Target, an acyl carrier protein from Listeria: MDNLKGQQVFLTLKEFIVDIIGEDVAEFIEIAPSSRFVQDLEMDSIQIVVFAEKVKKEYDMSTKFVGWISKKSMRKIMNMTVGDVVEFIVHKQ

Starting binder, a nanobody: EVQLVESGGGLVQPGGSLRLSCAASGRTSSIREMGWFRQAPGQEREFVALISLKSGVTDYSDSAKGRFTISRDNAKNTVYLQMNSLKPEDTGVYFCAALPRSLNEKSYWGQGTQVTVSS

The predicted pose of the binder on its target:
Amino acid sequence: MDNLKGQQVFLTLKEFIVDIIGEDVAEFIEIAPSSRFVQDLEMDSIQIVVFAEKVKKEYDMSTKFVGWISKKSMRKIMNMTVGDVVEFIVHKQ
Amino acid sequence: EVQLVESGGGLVQPGGSLRLSCAASGRTSSIREMGWFRQAPGQEREFVALISLKSGVTDYSDSAKGRFTISRDNAKNTVYLQMNSLKPEDTGVYFCAALPRSLNEKSYWGQGTQVTVSS
Repeated sequence: MDNLKGQQVFLTLKEFIVDIIGEDVAEFIEIAPSSRFVQDLEMDSIQIVVFAEKVKKEYDMSTKFVGWISKKSMRKIMNMTVGDVVEFIVHKQ
Repeated sequence: EVQLVESGGGLVQPGGSLRLSCAASGRTSSIREMGWFRQAPGQEREFVALISLKSGVTDYSDSAKGRFTISRDNAKNTVYLQMNSLKPEDTGVYFCAALPRSLNEKSYWGQGTQVTVSS
């Protein structure tokens, strides 16, 4: 994601993730567009719900975001990256 | 409207350091992030570093990681880019950017400051 909107959205999502997992944990883990929420960031289901709520509130995406997530298989959710959410936000605005 | 004034550019030898400053004025309360982009002649403007004014969370390009540090002074509405271990590849015009909270609003750019790394 090389455009300005993508860089801005990514930094915002990184901010949410740092708030959720804690600054101490964030110091020792890379948060990049390629980072997978479950496998790389080791977020549990509660943390992922908190993240989703922050996204919906910030970008006013209550029905769009839930609909997008609910259509994905378990395997796709397990492999979802921060960049996937960035692209969804940028393209659905 | 927001105005951005960059300073701190110049000529430096490889391995040297520079500190860029960007002072924001005007309606700065709408600005959520500030950062730096650069452009070499004949190339596209590329991302260098970005910082959230609210949280202080940062992000860097691969080429900047480990050598550059972005920081903020919210009392002065100013962000800084400390550039260490400079290489000729870092040569270019460095633009300050200020990004509003709303994705529908345009971003603001400074006029740029030249950084030249040459032996």

The site is mostly helical, running from target Leu4 to Glu15 and extending to Glu58 and Tyr59, with Glu30 and Gln93 in loops. All three of the nanobody's binding loops (CDRs) and several framework residues meet it. Numbering is sequential along each chain rather than by an antibody scheme, and every mutation is in the binder. Structures and affinity changes come from a prediction model's assessment of each interface, and none is measured.

## Candidate 1

Pro100 to Arg sharply decreases predicted affinity. In CDR3, the proline's backbone hydrogen-bonds to target Gln8, and its rigid ring may hold the loop in shape. The variant has no reliable pose.

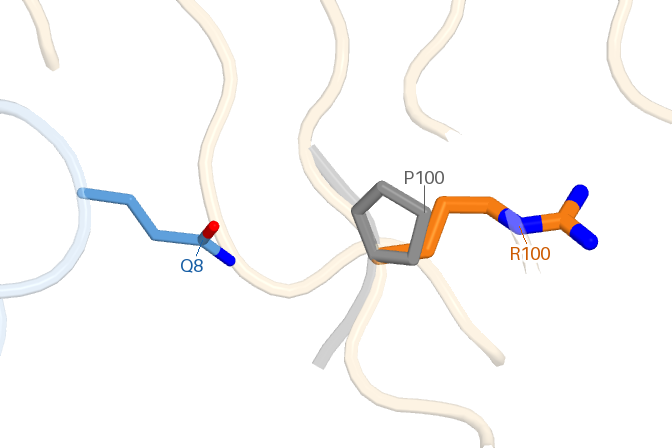
Pro100 to Arg near target Gln8, overlaid on the earlier pose, with the old side chain gray, the new one orange and target residues blue. Dashes in these pictures mark polar contacts in a single prediction; a bond that most other predictions lack is treated as absent in the text.

## Candidate 2

With Ser52 to Gln and Leu103 to Tyr, predicted affinity falls steeply. Ser52 in CDR2 hydrogen-bonds to target Glu15, while Leu103 in CDR3 rests against target Gln8, Val9, Tyr59 and Gln93. Both replacements are larger and may not fit, though the model cannot place the variant with confidence.

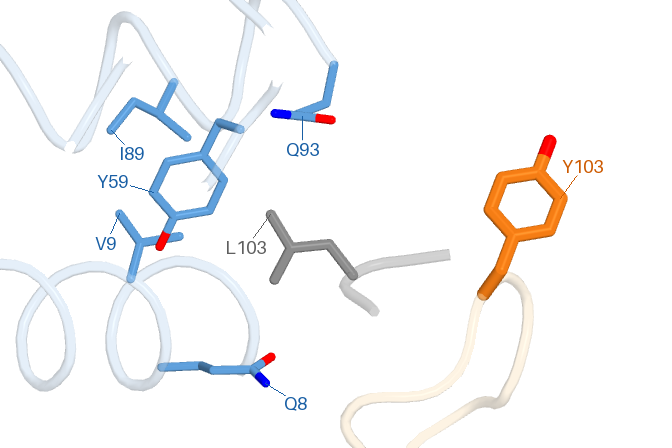
Leu103 to Tyr, overlaid on the earlier pose near target Gln8, Val9, Tyr59 and Gln93.

## Candidate 3

Ser52 to Asp with Val57 to Leu causes a large predicted decrease in affinity. Aspartate would put a negative charge beside target Glu15, and leucine adds bulk where CDR2's Val57 meets target Lys14 and Glu15. Either could explain why no dependable pose emerges.

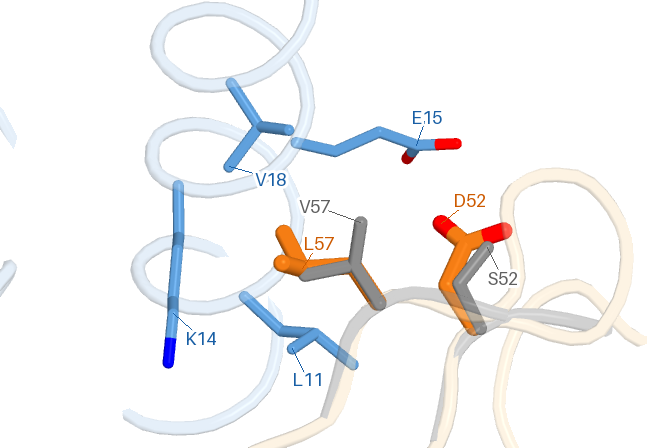
Ser52 to Asp and Val57 to Leu, overlaid on the earlier pose near target Leu11, Lys14 and Glu15.

## Candidate 4

Ser52 to Ala with Thr58 to Ala increases predicted affinity, and this becomes the working design. Position 52 trades its hydrogen bond for packing against target Leu11 and Glu15, suggesting that a small nonpolar group suits the spot. Position 58 in CDR2 keeps its backbone bond to target Lys14, and binder Arg32 gains a hydrogen bond to target Thr12. Neither mutation can be credited alone.

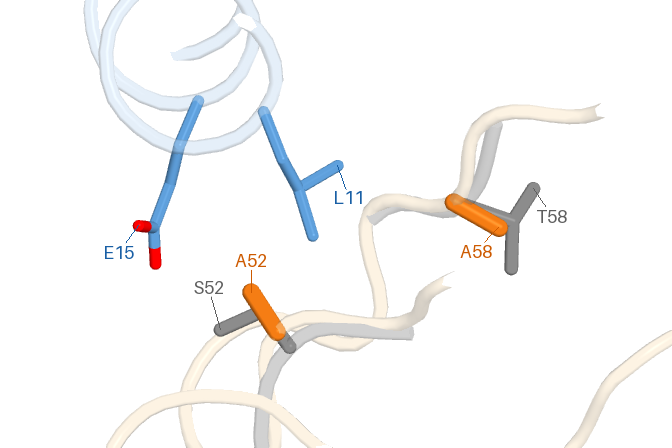
Ser52 to Ala and Thr58 to Ala, with target Leu11 and Glu15.

## Candidate 5

Predicted affinity drops heavily with Leu50 to Tyr and Ala58 to Val. Leu50 in CDR2 lies against target Gln7 and Leu11, where an aromatic ring may fit poorly. The pose is too uncertain to show whether Val58 keeps the backbone bond to target Lys14.

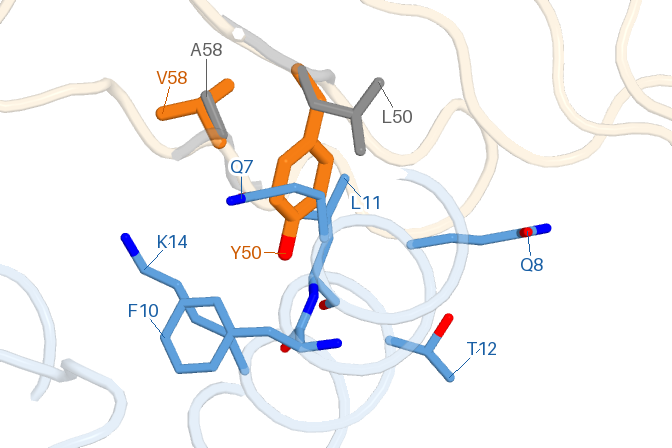
Leu50 to Tyr and Ala58 to Val, overlaid on the earlier pose near target Gln7, Leu11 and Lys14.

## Candidate 6

Arg32 to Gln with Asn104 to Asp raises predicted affinity, and both are carried forward. Arg32 in CDR1 hydrogen-bonds to target Thr12 and forms salt bridges with target Glu15 and Glu58, whereas glutamine only grazes Glu58. Position 104 in CDR3 has no lasting contact before or after. Binder Glu33 gains packing on target Gln8, but the contacts do not readily explain the improvement.

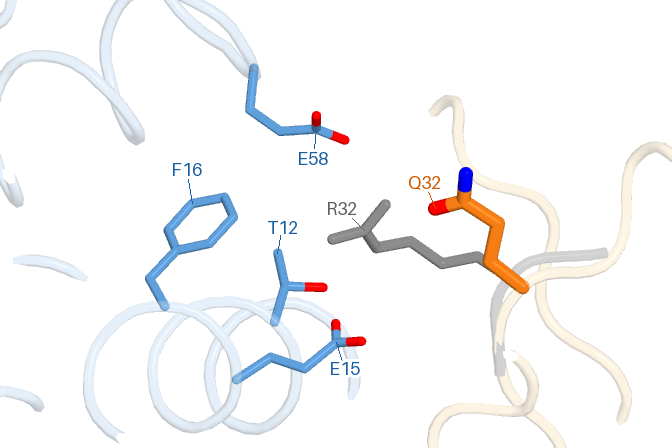
Arg32 to Gln, with target Thr12, Glu15 and Glu58.

## Candidate 7

Val57 to Arg and Ala58 to Phe together lower predicted affinity greatly, leaving the pose uncertain. Val57 sits against target Lys14, Glu15 and Val18. Two bulky replacements may disturb this stretch of CDR2, including the backbone bond from position 58 to Lys14.

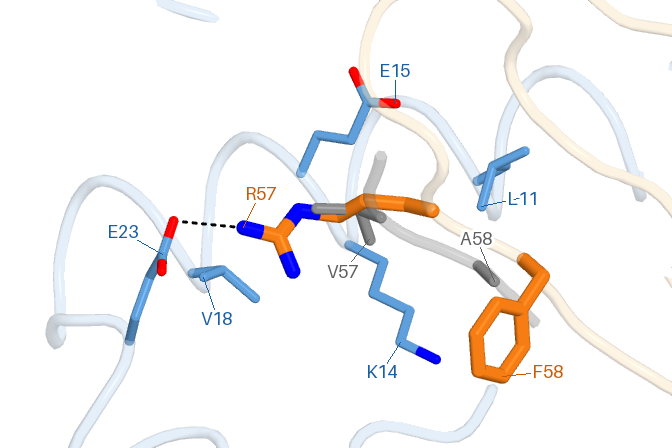
Val57 to Arg and Ala58 to Phe, with target Lys14, Glu15, Val18 and Glu23.

## Candidate 8

For Arg101 to Gly with Leu103 to Val, the model predicts a large loss of affinity and finds no convincing pose. Glycine cannot make Arg101's salt bridge from CDR3 to target Glu58. Valine may be too short to match Leu103's packing on target Gln8, Val9 and Tyr59.

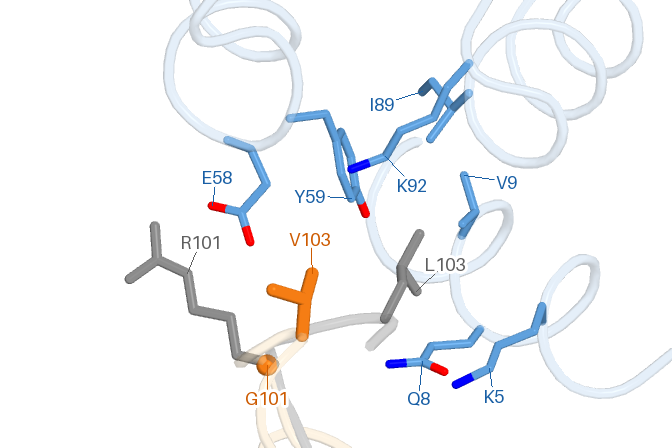
Arg101 to Gly and Leu103 to Val, overlaid on the earlier pose near target Val9, Glu58 and Tyr59.

## Candidate 9

Leu50 to Val with Pro100 to His strongly decreases predicted affinity. Valine has less reach toward target Gln7 and Leu11, and histidine frees the backbone that bonds to target Gln8. Without a trustworthy pose, both explanations are tentative.

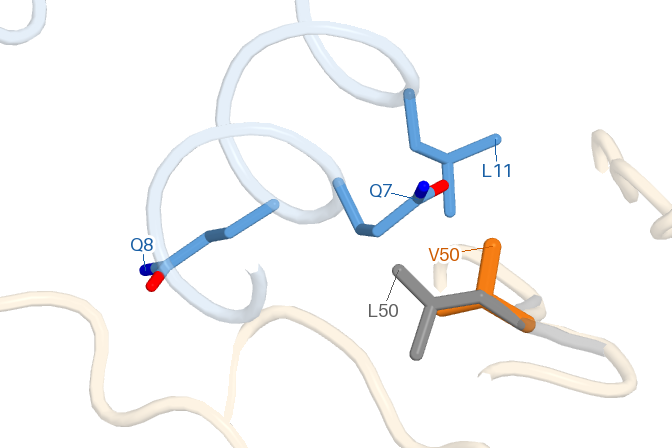
Leu50 to Val, overlaid on the earlier pose near target Gln7, Gln8 and Leu11.

## Candidate 10

Leu50 to Asn and Ser55 to Thr leave predicted affinity far lower and the pose unresolved. Asparagine would bring a polar amide against the hydrophobic target Leu11. Threonine keeps the hydroxyl that CDR2's Ser55 offers to target Glu15, but adds a methyl group that may crowd it.

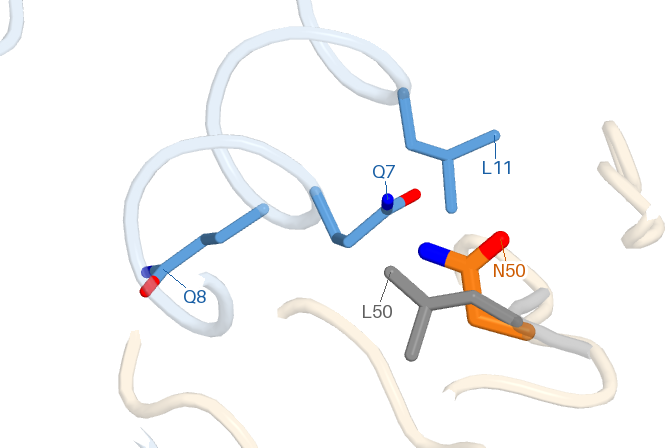
Leu50 to Asn, overlaid on the earlier pose near target Gln7, Gln8 and Leu11.

## Candidate 11

A steep decrease in predicted affinity follows Ile51 to Leu with Arg101 to His. Ile51 in CDR2 only brushes target Leu11, while Arg101 pairs with target Glu58. Histidine, shorter and mostly neutral, probably cannot keep that salt bridge, though no firm pose confirms this.

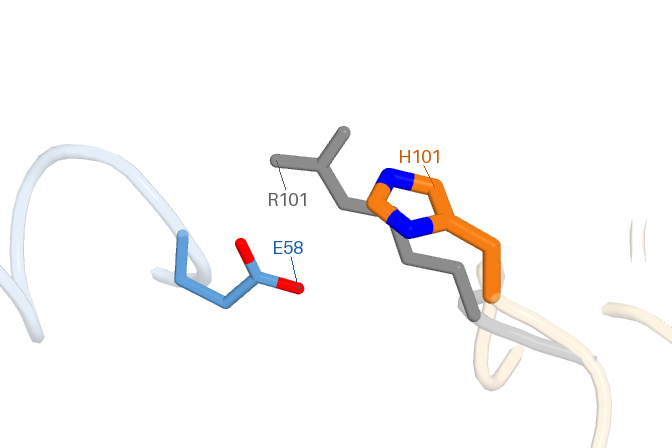
Arg101 to His, overlaid on the earlier pose near target Glu58.

## Candidate 12

With Leu50 to Gln and Ser107 to Phe, predicted affinity decreases sharply and placement is unreliable. Glutamine makes the contact with target Gln7 and Leu11 more polar. Phenylalanine may crowd target Leu4 and Lys5, which Ser107 in CDR3 scarcely reaches.

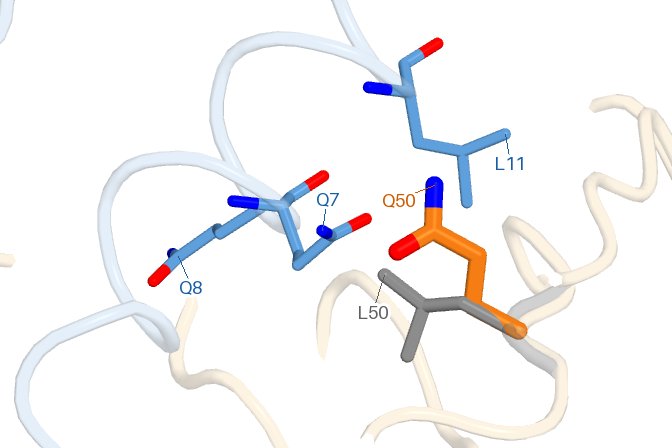
Leu50 to Gln, overlaid on the earlier pose near target Gln7, Gln8 and Leu11.

## Candidate 13

Ala52 to Val with Leu99 to Val brings a large drop in predicted affinity. Position 52 still meets target Leu11 and Glu15, and position 99 in CDR3 still meets target Leu4 and Gln8. Binder Ala97 and Ser107 gain contact with Leu4, while binder Leu103 loses its packing on Gln8. The interface may shift to accommodate the valines, but these changes hardly explain so large a loss.

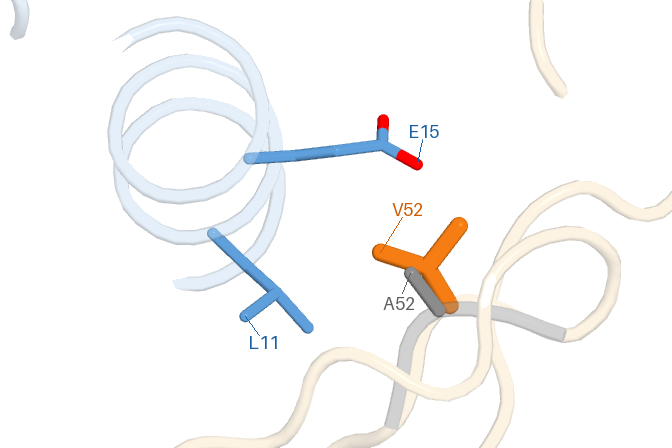
Ala52 to Val, with target Leu11 and Glu15.

## Candidate 14

Glu33 to Gln greatly increases predicted affinity and enters the working design. In CDR1, Glu33 packs against target Gln8 and Leu11 and hydrogen-bonds to Thr12, but holds its negative charge close to target Glu15. Glutamine keeps the packing and the bond, removes the charge, and adds a hydrogen bond to the backbone of Gln8. Relief of repulsion and the amide's ability to donate that bond probably both contribute.

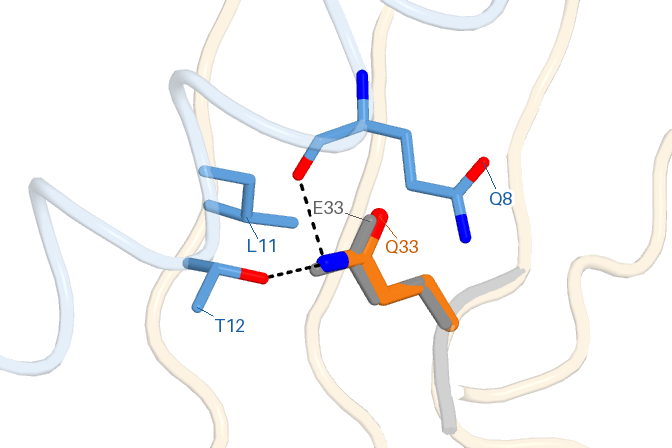
Glu33 to Gln, with target Gln8, Leu11 and Thr12.

## Candidate 15

Predicted affinity falls a long way with Leu50 to Trp and Leu103 to Asp. Tryptophan retains contact with target Gln7 and Leu11 and also reaches Leu4. Aspartate gives up all of Leu103's packing on target Gln8, Val9, Tyr59 and Gln93, suggesting that a short, charged residue is ill suited to this partly hydrophobic patch.

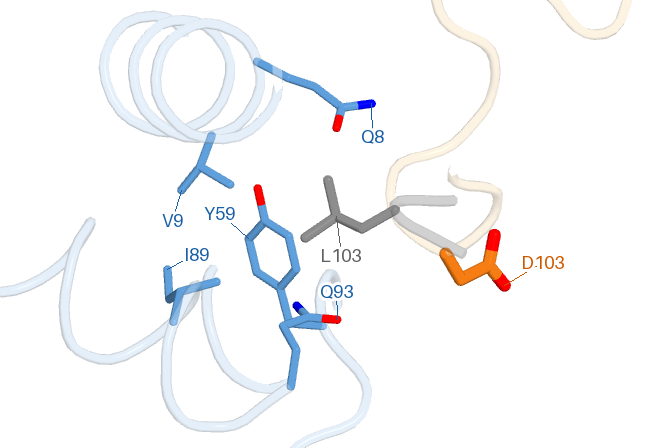
Leu103 to Asp, with target Gln8, Val9, Tyr59 and Gln93.

## Candidate 16

Ser55 to Ile with Arg101 to Ser decreases predicted affinity. Isoleucine still touches target Glu15 but cannot hydrogen-bond to it, and serine loses the salt bridge to target Glu58. Binder Ala52 and Val57 also lose packing on Glu15, though Val57 gains contact with target Val18. A poorer hold on both glutamates is the likely cause.

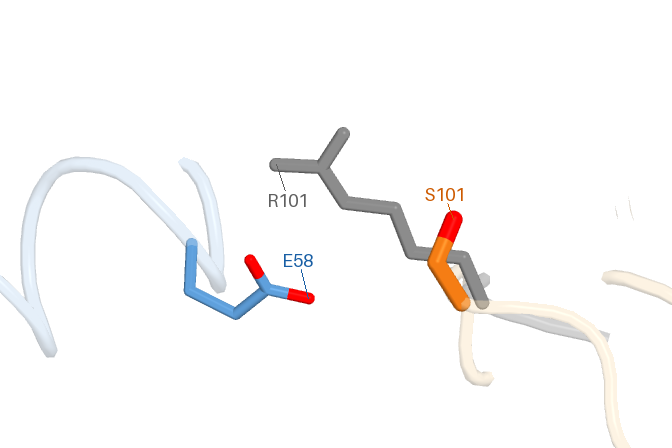
Arg101 to Ser, with target Glu58.

## Candidate 17

Leu50 to Tyr with Ala58 to Ser makes predicted affinity much lower. Tyrosine still lies against target Gln7 and Leu11, and serine keeps the backbone bond to target Lys14. The contacts alone leave the loss unexplained.

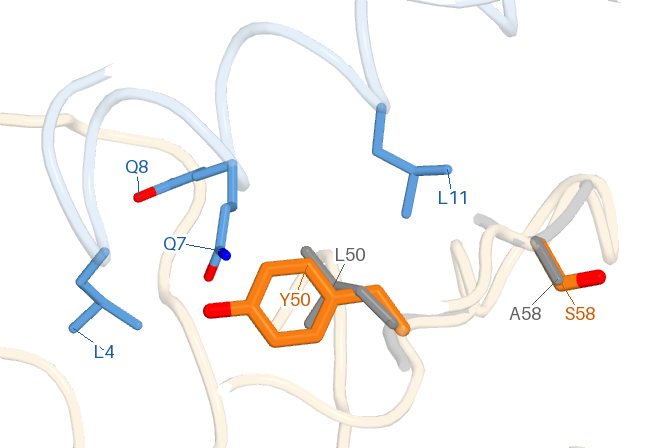
Leu50 to Tyr and Ala58 to Ser, with target Leu4, Gln7, Gln8 and Leu11.

## Candidate 18

Pairing Leu50 to Tyr with Ala58 to Leu also sharply decreases predicted affinity, with the same contacts preserved. Tyr50 fares poorly whether position 58 holds valine, serine or leucine, which points to the tyrosine without isolating it.

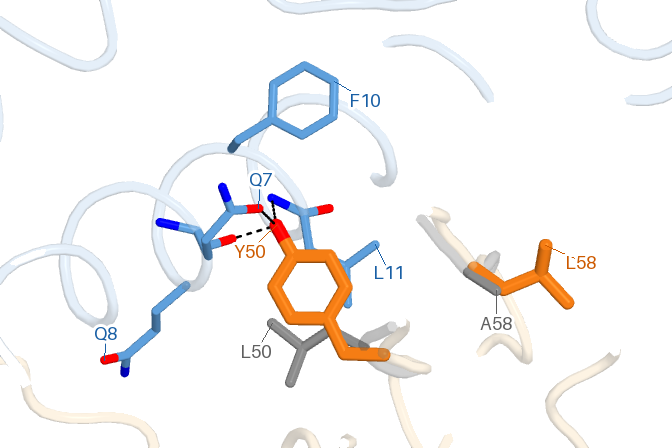
Leu50 to Tyr and Ala58 to Leu, with target Gln7, Phe10 and Leu11.

## The final design and the target's preferences

Candidate 14 is the best design, with a confidently modelled interface and far higher predicted affinity than the start. It carries Arg32 to Gln, Glu33 to Gln, Ser52 to Ala, Thr58 to Ala and Asn104 to Asp.

Final sequence: EVQLVESGGGLVQPGGSLRLSCAASGRTSSIQQMGWFRQAPGQEREFVALIALKSGVADYSDSAKGRFTISRDNAKNTVYLQMNSLKPEDTGVYFCAALPRSLDEKSYWGQGTQVTVSS

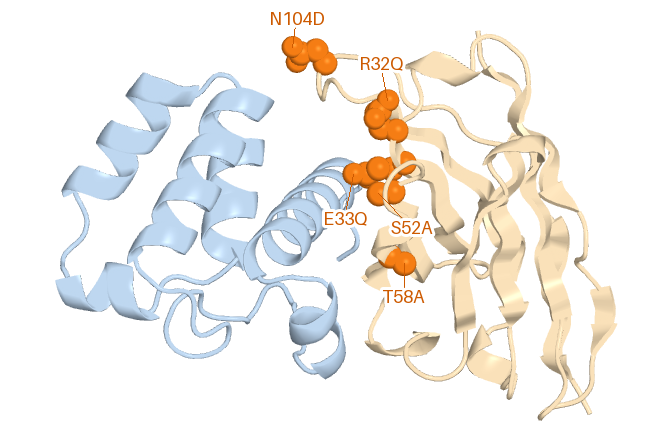
The whole final complex, with the target pale blue, the binder pale orange and side chains that differ from the start as orange spheres.

The predictions most clearly favor a neutral amide at binder position 33, bonding to target Gln8 and Thr12, and proline over arginine at 100. Other preferences rest on paired mutations and are less certain. They favor leucines at binder positions 50, 99 and 103 against target Leu11, Leu4 and Val9, respectively. They also favor small CDR2 residues (Ala52, Val57 and Ala58), a Ser55 hydroxyl for target Glu15, and the long, positive Arg101 for target Glu58. Arginine at 32 appears dispensable.

The unchanged framework completes the modelled interface: binder Phe37 and Trp109 cover target Leu4, Phe47 meets target Gln7, and Lys65 pairs with target Glu30. In CDR2, Asp59 pairs with target Lys14. The predictions argue against negative charge near target Glu15, extra bulk in CDR2, and replacing the contact leucines with shorter, polar or aromatic side chains.